The target was the Mth938 domain-containing protein, with the sequence: MMSSPEIASLSWGQMMVKGCSTTYKDCKVWPGGSRTWDWRETGTNHSPGVQPADLEEVVKKGVKTLVIGRGMSEALQVPASTVEYLKKNGIDVLVLQTEKAVKEYNALVAQGVKVGGVFHSTC

The starting design was a 63-residue minibinder with four helices: VSRYEREYRAAMRLLKRHFTAAEQREMGRSPRAFRRVFDRLARRLPGLRREIYRTMEFLMPNF

Here is the predicted structure of the unmutated complex.
Amino acid sequence: MMSSPEIASLSWGQMMVKGCSTTYKDCKVWPGGSRTWDWRETGTNHSPGVQPADLEEVVKKGVKTLVIGRGMSEALQVPASTVEYLKKNGIDVLVLQTEKAVKEYNALVAQGVKVGGVFHSTC
Amino acid sequence: VSRYEREYRAAMRLLKRHFTAAEQREMGRSPRAFRRVFDRLARRLPGLRREIYRTMEFLMPNF
């Protein structure tokens, strides 16, 4: 099993993943990898918010827990239907303000949990 | 370097240089607050108006 990468830093509009040279504004992470979360790929907006399509790539990696960072000011909505999608896939979900989301994500990484996440580092 | 990454770096430089933490929080409260923060900056720095509104347009879809 590939391990979930630690998030090395977070500030408003910037995220770094340990072992990766890319600076992210919006980021997907999973066991063994990370990449830019580009909302244009799925047509996501702040409202109605995060869609199952935004999470599918991470879900396919077989994570036990998925952490959603909904923005530094919590502007990104996460509809109940998206939470239900994760529950139907047997995935524990945490929906948090992004600073708290990163903290909880890294705690799960330290515990050896197969954890993934999607993080919005601006509003 | 991709077009996206160049625009991202320019936008973050502008925000870091010209917006306070309070303004960064303000711009996230609503689409109107987002626009208002950028309009206010454009009034303060008229010589940067084009760069300011380019940054606003870049961030607007997923800010």

The site combined the aromatic side chain of target Trp12, the loop residues Gly13, Thr23 and Lys25, and a region formed by His46, His120, Thr122 and the terminal Cys123. Binder helix 1 lay against target Gly13, Thr23 and Lys25, while binder Leu15, Gln24 and Met27 gathered around target Trp12. The binder's tail reached target Lys25 and Trp39 through Asn62, and the His46 region through Phe63.

All complexes were modeled, and the binding outcomes drawn from them are predictions rather than measurements. Each variant was made from, and compared with, the working design, meaning the best one so far.

In binder helix 2, Gln24Ser shortened a side chain that rested against target Trp12. Predicted affinity was lower, and the binder could not be placed reliably. Serine may have been too short to cover the indole ring.

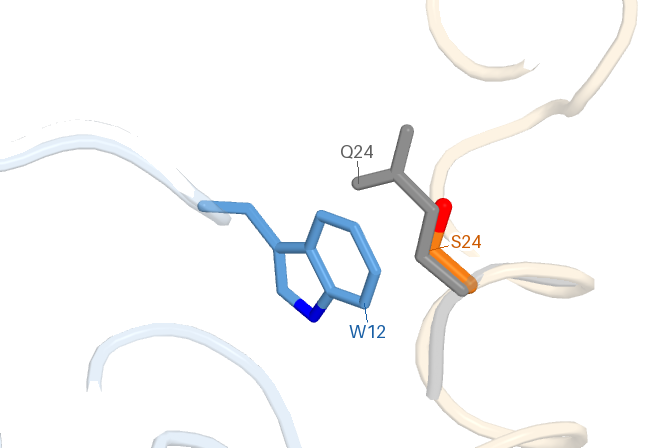
Gln24Ser overlaid on the earlier pose near target Trp12, with the old side chain gray, the new orange and the target blue. Only one of the repeated predictions is pictured each time, with dashes for its possible hydrogen bonds; a bond that most other predictions lack is treated as absent in the text.

Tyr8Leu, Met12Ser and Phe63Trp were made together. Binder Tyr8 had hydrogen-bonded to the target Gly13 backbone and touched Thr23 and Lys25; binder Met12 had met target Gly13; and binder Phe63 had lain against target His46 and Cys123. The result was a large predicted gain, and this became the working design. Leu8 contacted the same residues without the hydrogen bond, Ser12 bonded to target Ser11 and the Trp12 backbone, and Trp63 additionally reached target Ala75. Binder Glu5 and Arg9 also gained hydrogen bonds to target Thr23. Smaller side chains may have seated helix 1 better while the indole covered more surface, but no mutation could be credited individually.

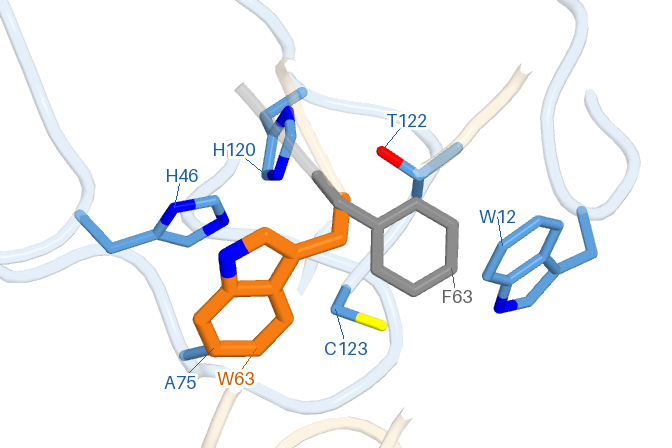
Phe63Trp with target His46, Ala75, Thr122 and Cys123.

Arg9His, Leu15Thr and Asn62Tyr altered, respectively, a hydrogen-bond partner of target Thr23, a contact with target Trp12, and a tail residue whose backbone bonded to target Lys25 and Thr122. The combination was computed to be strongly unfavorable. No dependable arrangement emerged, leaving the cause unresolved.

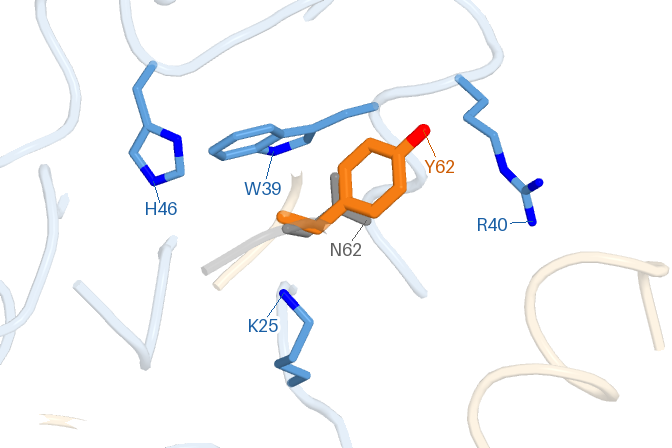
Asn62Tyr with target Lys25, Trp39, Arg40 and His46.

Ser12Met and Trp63Phe restored starting residues at positions contacting target Ser11 and Ala75, respectively, while Leu15Val trimmed a neighbor of target Trp12. This variant was a poorer predicted binder. The pose shifted, and although Val15 still met target Trp12, Met12 lacked the serine's hydrogen bonds and Phe63 did not reach target Ala75. Either loss could have contributed.

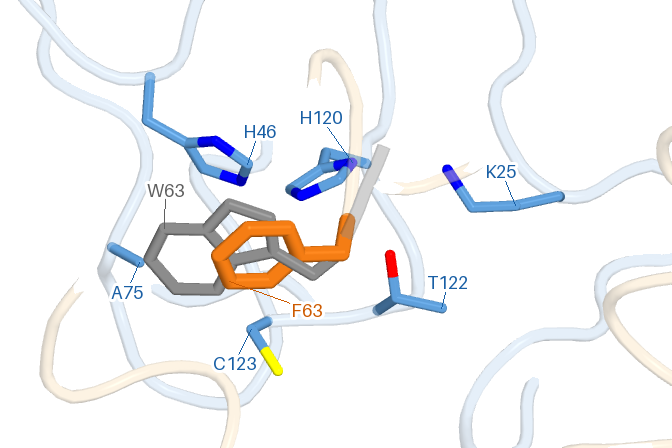
Trp63Phe with target His46, Ala75, His120 and Cys123.

Glu5Gln, Ser12Arg and Leu59Arg replaced residues that engaged target Thr23, Ser11 and Trp12, respectively. Together they were expected to reduce affinity. The binder moved, with Arg12 bonding to the target Gly13 backbone and binder Glu7 forming a salt bridge with target Arg40. These additions apparently did not compensate for the loosened hold on target Thr23.

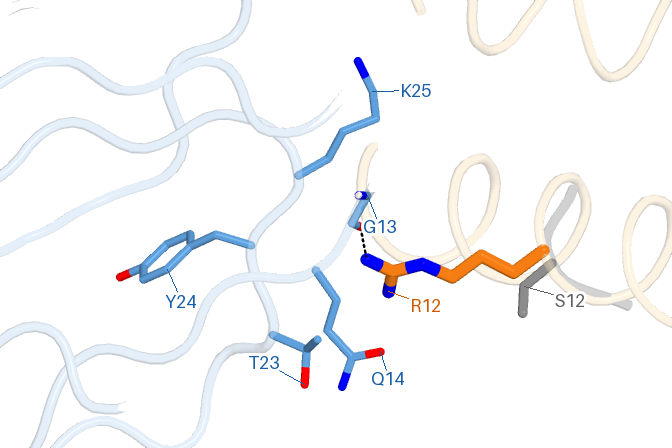
Ser12Arg near target Gly13, Gln14 and Thr23, with the old binder overlaid on the new pose.

Leu15Ala cut back a side chain on target Trp12, Arg25Glu reversed a charge that grazed target Ser73, and Asn62Leu changed the tail beside target Lys25 and Thr122. A large predicted loss followed. Ala15 made no lasting contact, probably because a methyl group could not reach the ring. Leu62 kept the backbone bond to target Lys25 but not to Thr122, and helix 1 lost its hydrogen bonds to target Thr23.

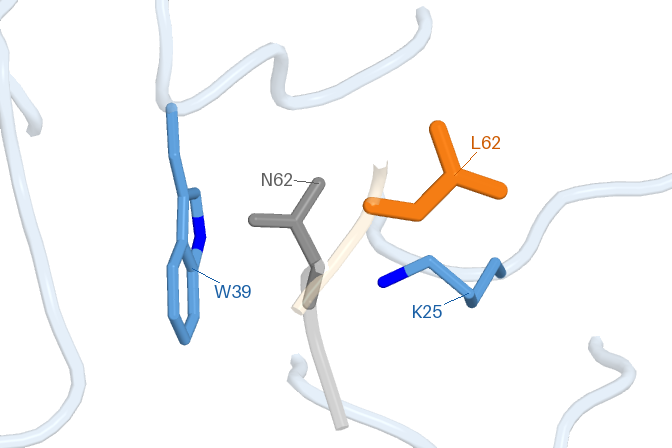
Asn62Leu with target Lys25 and Trp39.

The same tail mutation, Asn62Leu, was combined with Arg9Tyr and Leu59Ser, which replaced partners of target Thr23 and Trp12. Predicted affinity was much lower, and the binding position was uncertain. Removing both the arginine's reach and the leucine's nonpolar surface may have been costly.

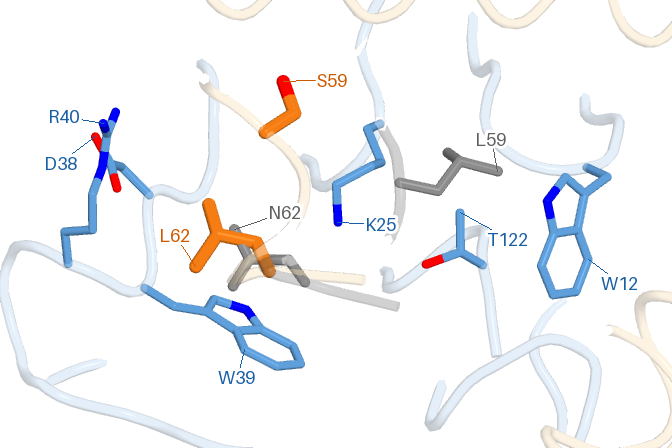
Asn62Leu and Leu59Ser with target Trp12, Lys25, Trp39 and Thr122.

Arg9Asn alone shortened the helix 1 residue that hydrogen-bonded to target Thr23. It gave a much poorer predicted binder. Asn9 bonded to target Gln14 instead, suggesting that polarity was insufficient here and that arginine's length or charge mattered.

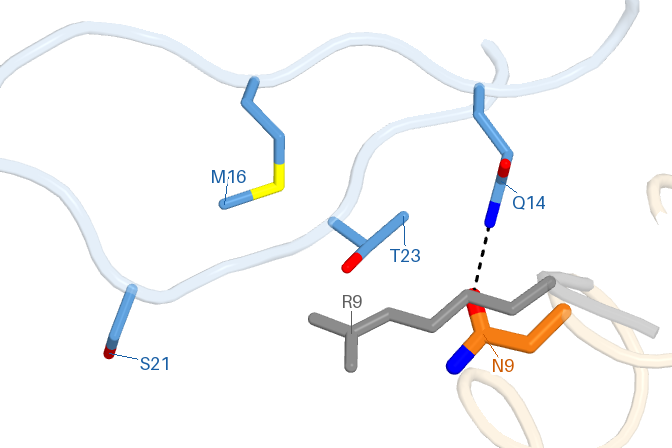
Arg9Asn with target Gln14 and Thr23.

Ser12Phe, Gln24His and Met27Tyr introduced rings at positions that all contacted target Trp12, with the methionine also touching target Cys123. The set was expected to reduce affinity sharply. Modeling gave no trustworthy pose, so crowding around the target tryptophan was only a plausible explanation.

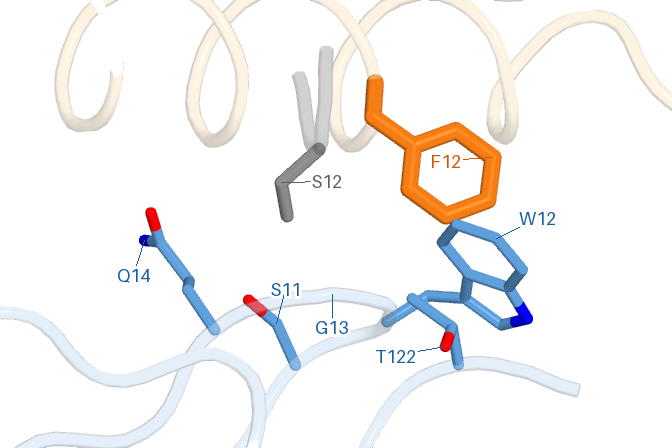
Ser12Phe overlaid on the earlier pose near target Ser11, Trp12 and Gln14.

Ser12Gln and Gln24His again changed neighbors of target Trp12, this time with Gly28Phe, where the glycine had lightly brushed target Ser73, Ala75 and Cys123. The predicted loss was large, and the complex was poorly defined. Added bulk at binder positions 12 and 28 may have prevented a close approach.

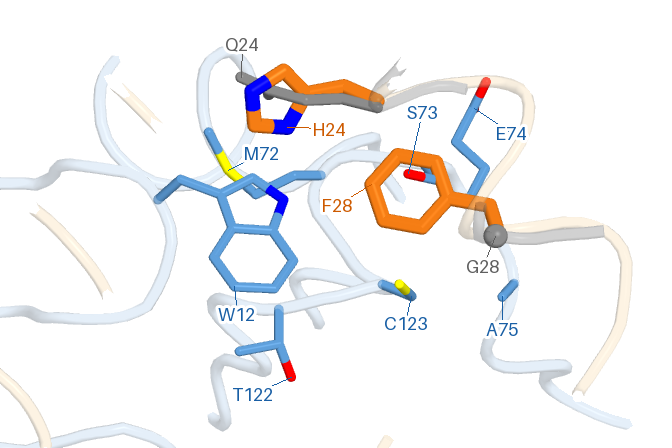
Gly28Phe and Gln24His overlaid on the earlier pose near target Trp12, Ser73 and Ala75.

Leu8His changed a contact with target Gly13, Thr23 and Lys25, while Gly28Met and Trp63Leu changed residues adjoining target Ala75 and Cys123. These mutations were computed to be highly unfavorable. In a shifted pose, His8 bonded to the target backbone, and Met28 and Leu63 met target Trp12. Binder Glu5 and Arg9 released target Thr23, however, so the new contacts seemed to come at the expense of more useful ones.

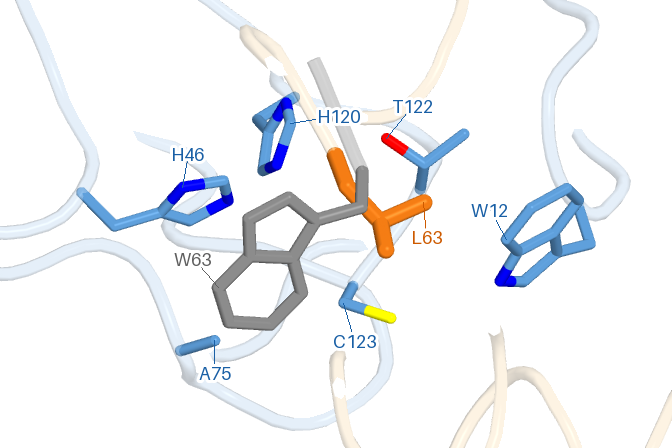
Trp63Leu with target Trp12, His46, Ala75 and Cys123.

In binder helix 3, Phe34Met exchanged a ring resting on target Cys123 for a flexible chain. Predicted affinity was far lower. Met34 met target Trp12 instead, the binder shifted, and its Glu5 lost contact with target Thr23. The rigid ring may have helped to orient the whole interface.

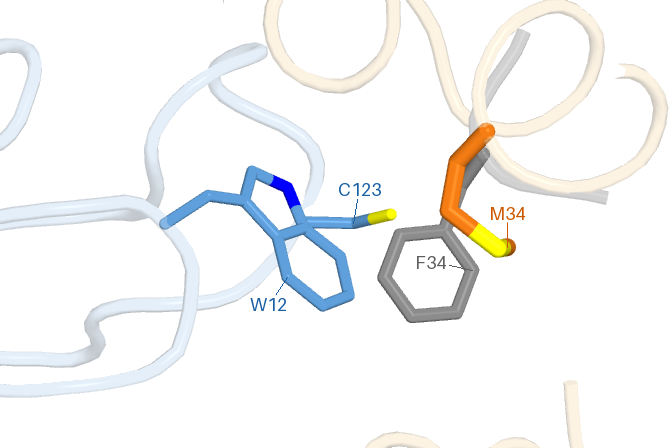
Phe34Met near target Trp12 and Cys123, with the old binder overlaid on the new pose.

Ser12Tyr enlarged the residue that bonded to target Ser11 and the Trp12 backbone. By itself it caused a large predicted loss, with no reliable placement of the binder. Tyrosine retains a hydroxyl, so size was the likelier problem, consistent with the other replacements of this serine.

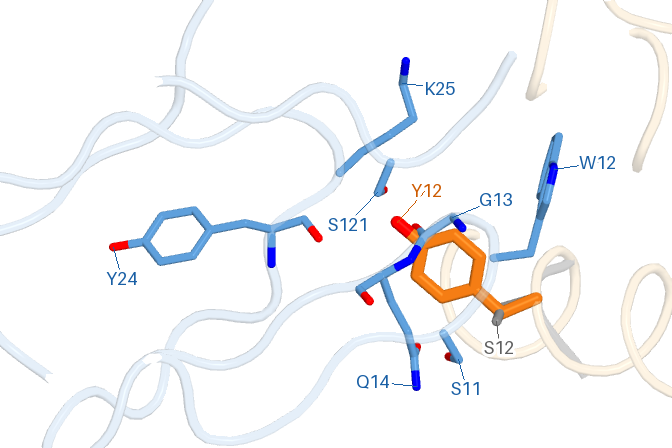
Ser12Tyr overlaid on the earlier pose near target Ser11, Trp12, Gly13 and Gln14.

Leu8Gln made a contact with target Thr23 and Lys25 polar, Gln24Asn shortened a contact with target Trp12, and Arg25Leu removed a charge near target Ser73. The variant was a far poorer predicted binder. Its pose was too uncertain to interpret, though weaker packing at binder positions 8 and 24 was possible.

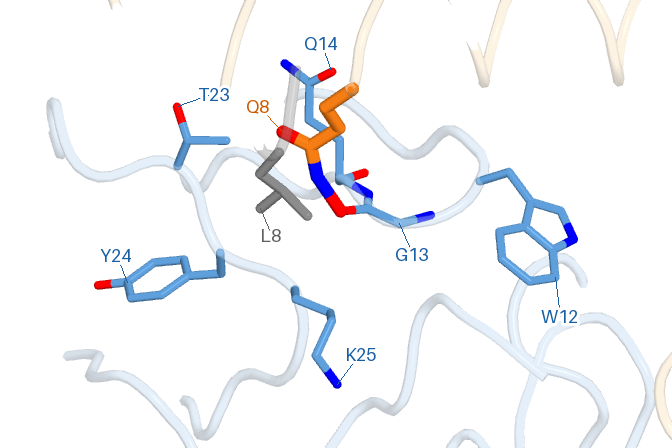
Leu8Gln with target Gly13, Thr23 and Lys25.

Tyr4Leu replaced a helix 1 ring that only skimmed target Lys25. It was expected to reduce affinity greatly. Leu4 had no persistent target contact, and binder Leu8 no longer touched target Thr23. These small differences did not readily explain so large an effect.

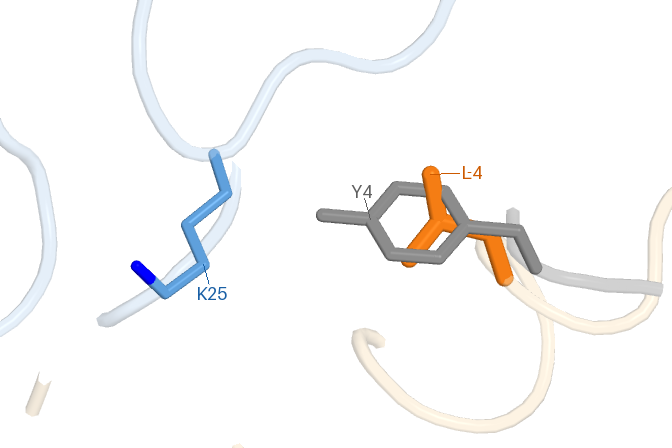
Tyr4Leu with target Lys25.

Leu15Val, previously accompanied by other mutations, was made alone at the contact with target Trp12. It was computed to be strongly favorable and was carried into the working design. Val15 still touched the ring, while binder Glu5 gained contact with target Thr22, binder Ser12 bonded to target Gln14, and binder Lys16 bonded to target Ser11. Binder Leu8 lost contact with target Gly13. A shorter nonpolar side chain may have let helix 1 settle more favorably, and the earlier loss with valine probably arose from the accompanying Ser12Met, Trp63Phe or both.

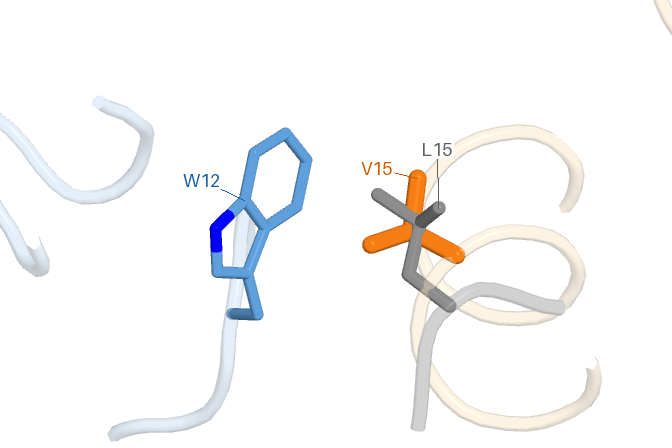
Leu15Val with target Trp12.

Gly28Tyr added a ring where binder helix 2 passed close to target Ser73, Ala75 and Cys123. Predicted affinity was much lower, and no well-defined complex resulted. As with phenylalanine and methionine here, there was probably too little room to preserve the pose.

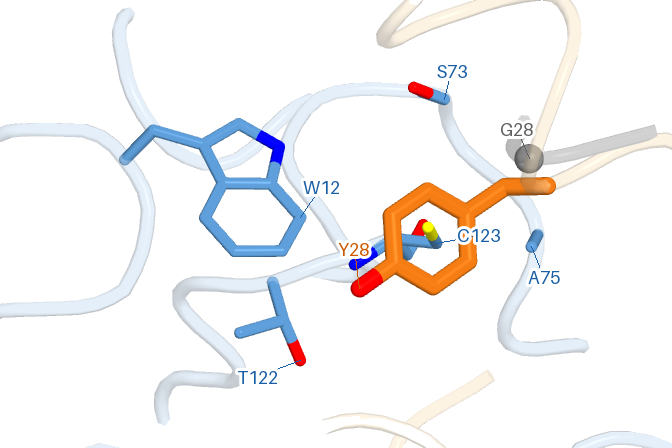
Gly28Tyr overlaid on the earlier pose near target Ser73, Ala75 and Cys123.

Leu8Tyr restored the starting residue beside target Thr23 and Lys25, Trp63Phe did so beside target His46, Ala75 and Cys123, and Asp39Glu changed a residue without a stable target contact. The outcome was a large predicted loss. Tyr8 touched only target Lys25, Phe63 missed target Ala75, and Glu39 remained unengaged. The reversions were therefore the likelier causes, although their effects were not separated.

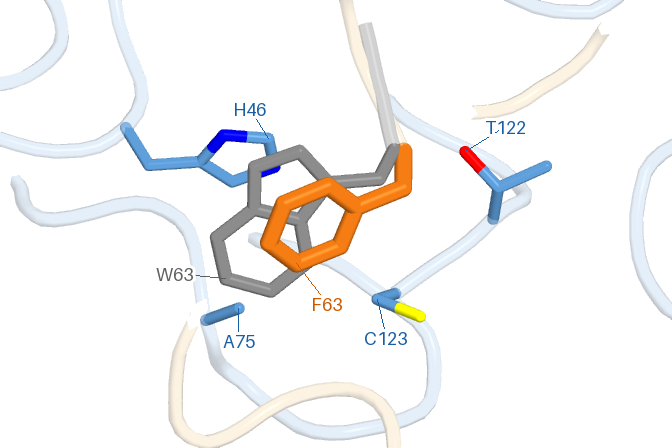
Trp63Phe with target His46, Ala75, Thr122 and Cys123.

The best design overall carried Tyr8Leu, Met12Ser, Leu15Val and Phe63Trp. It was a far better predicted binder than the start, with a confidently modeled interface and the sequence: VSRYERELRAASRLVKRHFTAAEQREMGRSPRAFRRVFDRLARRLPGLRREIYRTMEFLMPNW

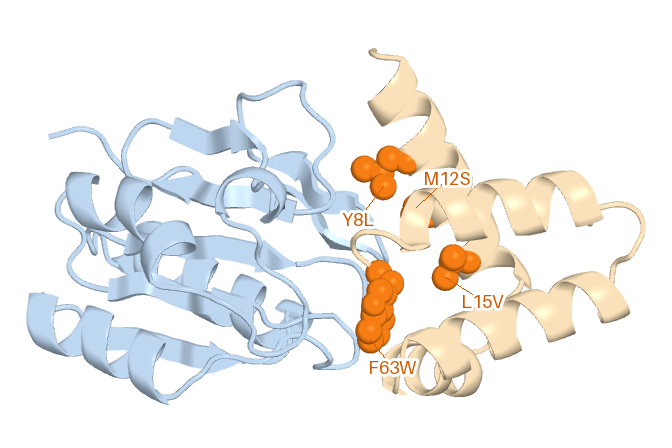
The final complex, with the target pale blue, the binder pale orange and side chains differing from the start as orange spheres.

Against this target, the predictions favor compact side chains along the contact face of binder helix 1: nonpolar Leu8 against target Thr23 and Lys25, a small hydrogen-bonding Ser12 beside target Trp12 and Gln14, and Val15 on the target indole. Longer polar residues flank them, with binder Glu5 and Arg9 reaching target Thr23 and binder Lys16 reaching target Ser11. Binder Gln24, Met27 and Leu59 complete the packing around target Trp12. Near the target's C terminus, the models favor aromatic binder residues, Phe34 and Trp63, with the backbone of binder positions 62 and 63 supplying hydrogen bonds.

The predictions disfavor bulk at binder positions 12 and 28, shortening of Arg9 or Gln24, and removal of the rings at positions 4 and 34. Each of these was supported by a single mutation, as was the preference for Val15, whereas the cases for Leu8 and Trp63 rested on combinations. New contacts were not enough in themselves: variants that gained them while losing hydrogen bonds to target Thr23 were consistently poorer predicted binders.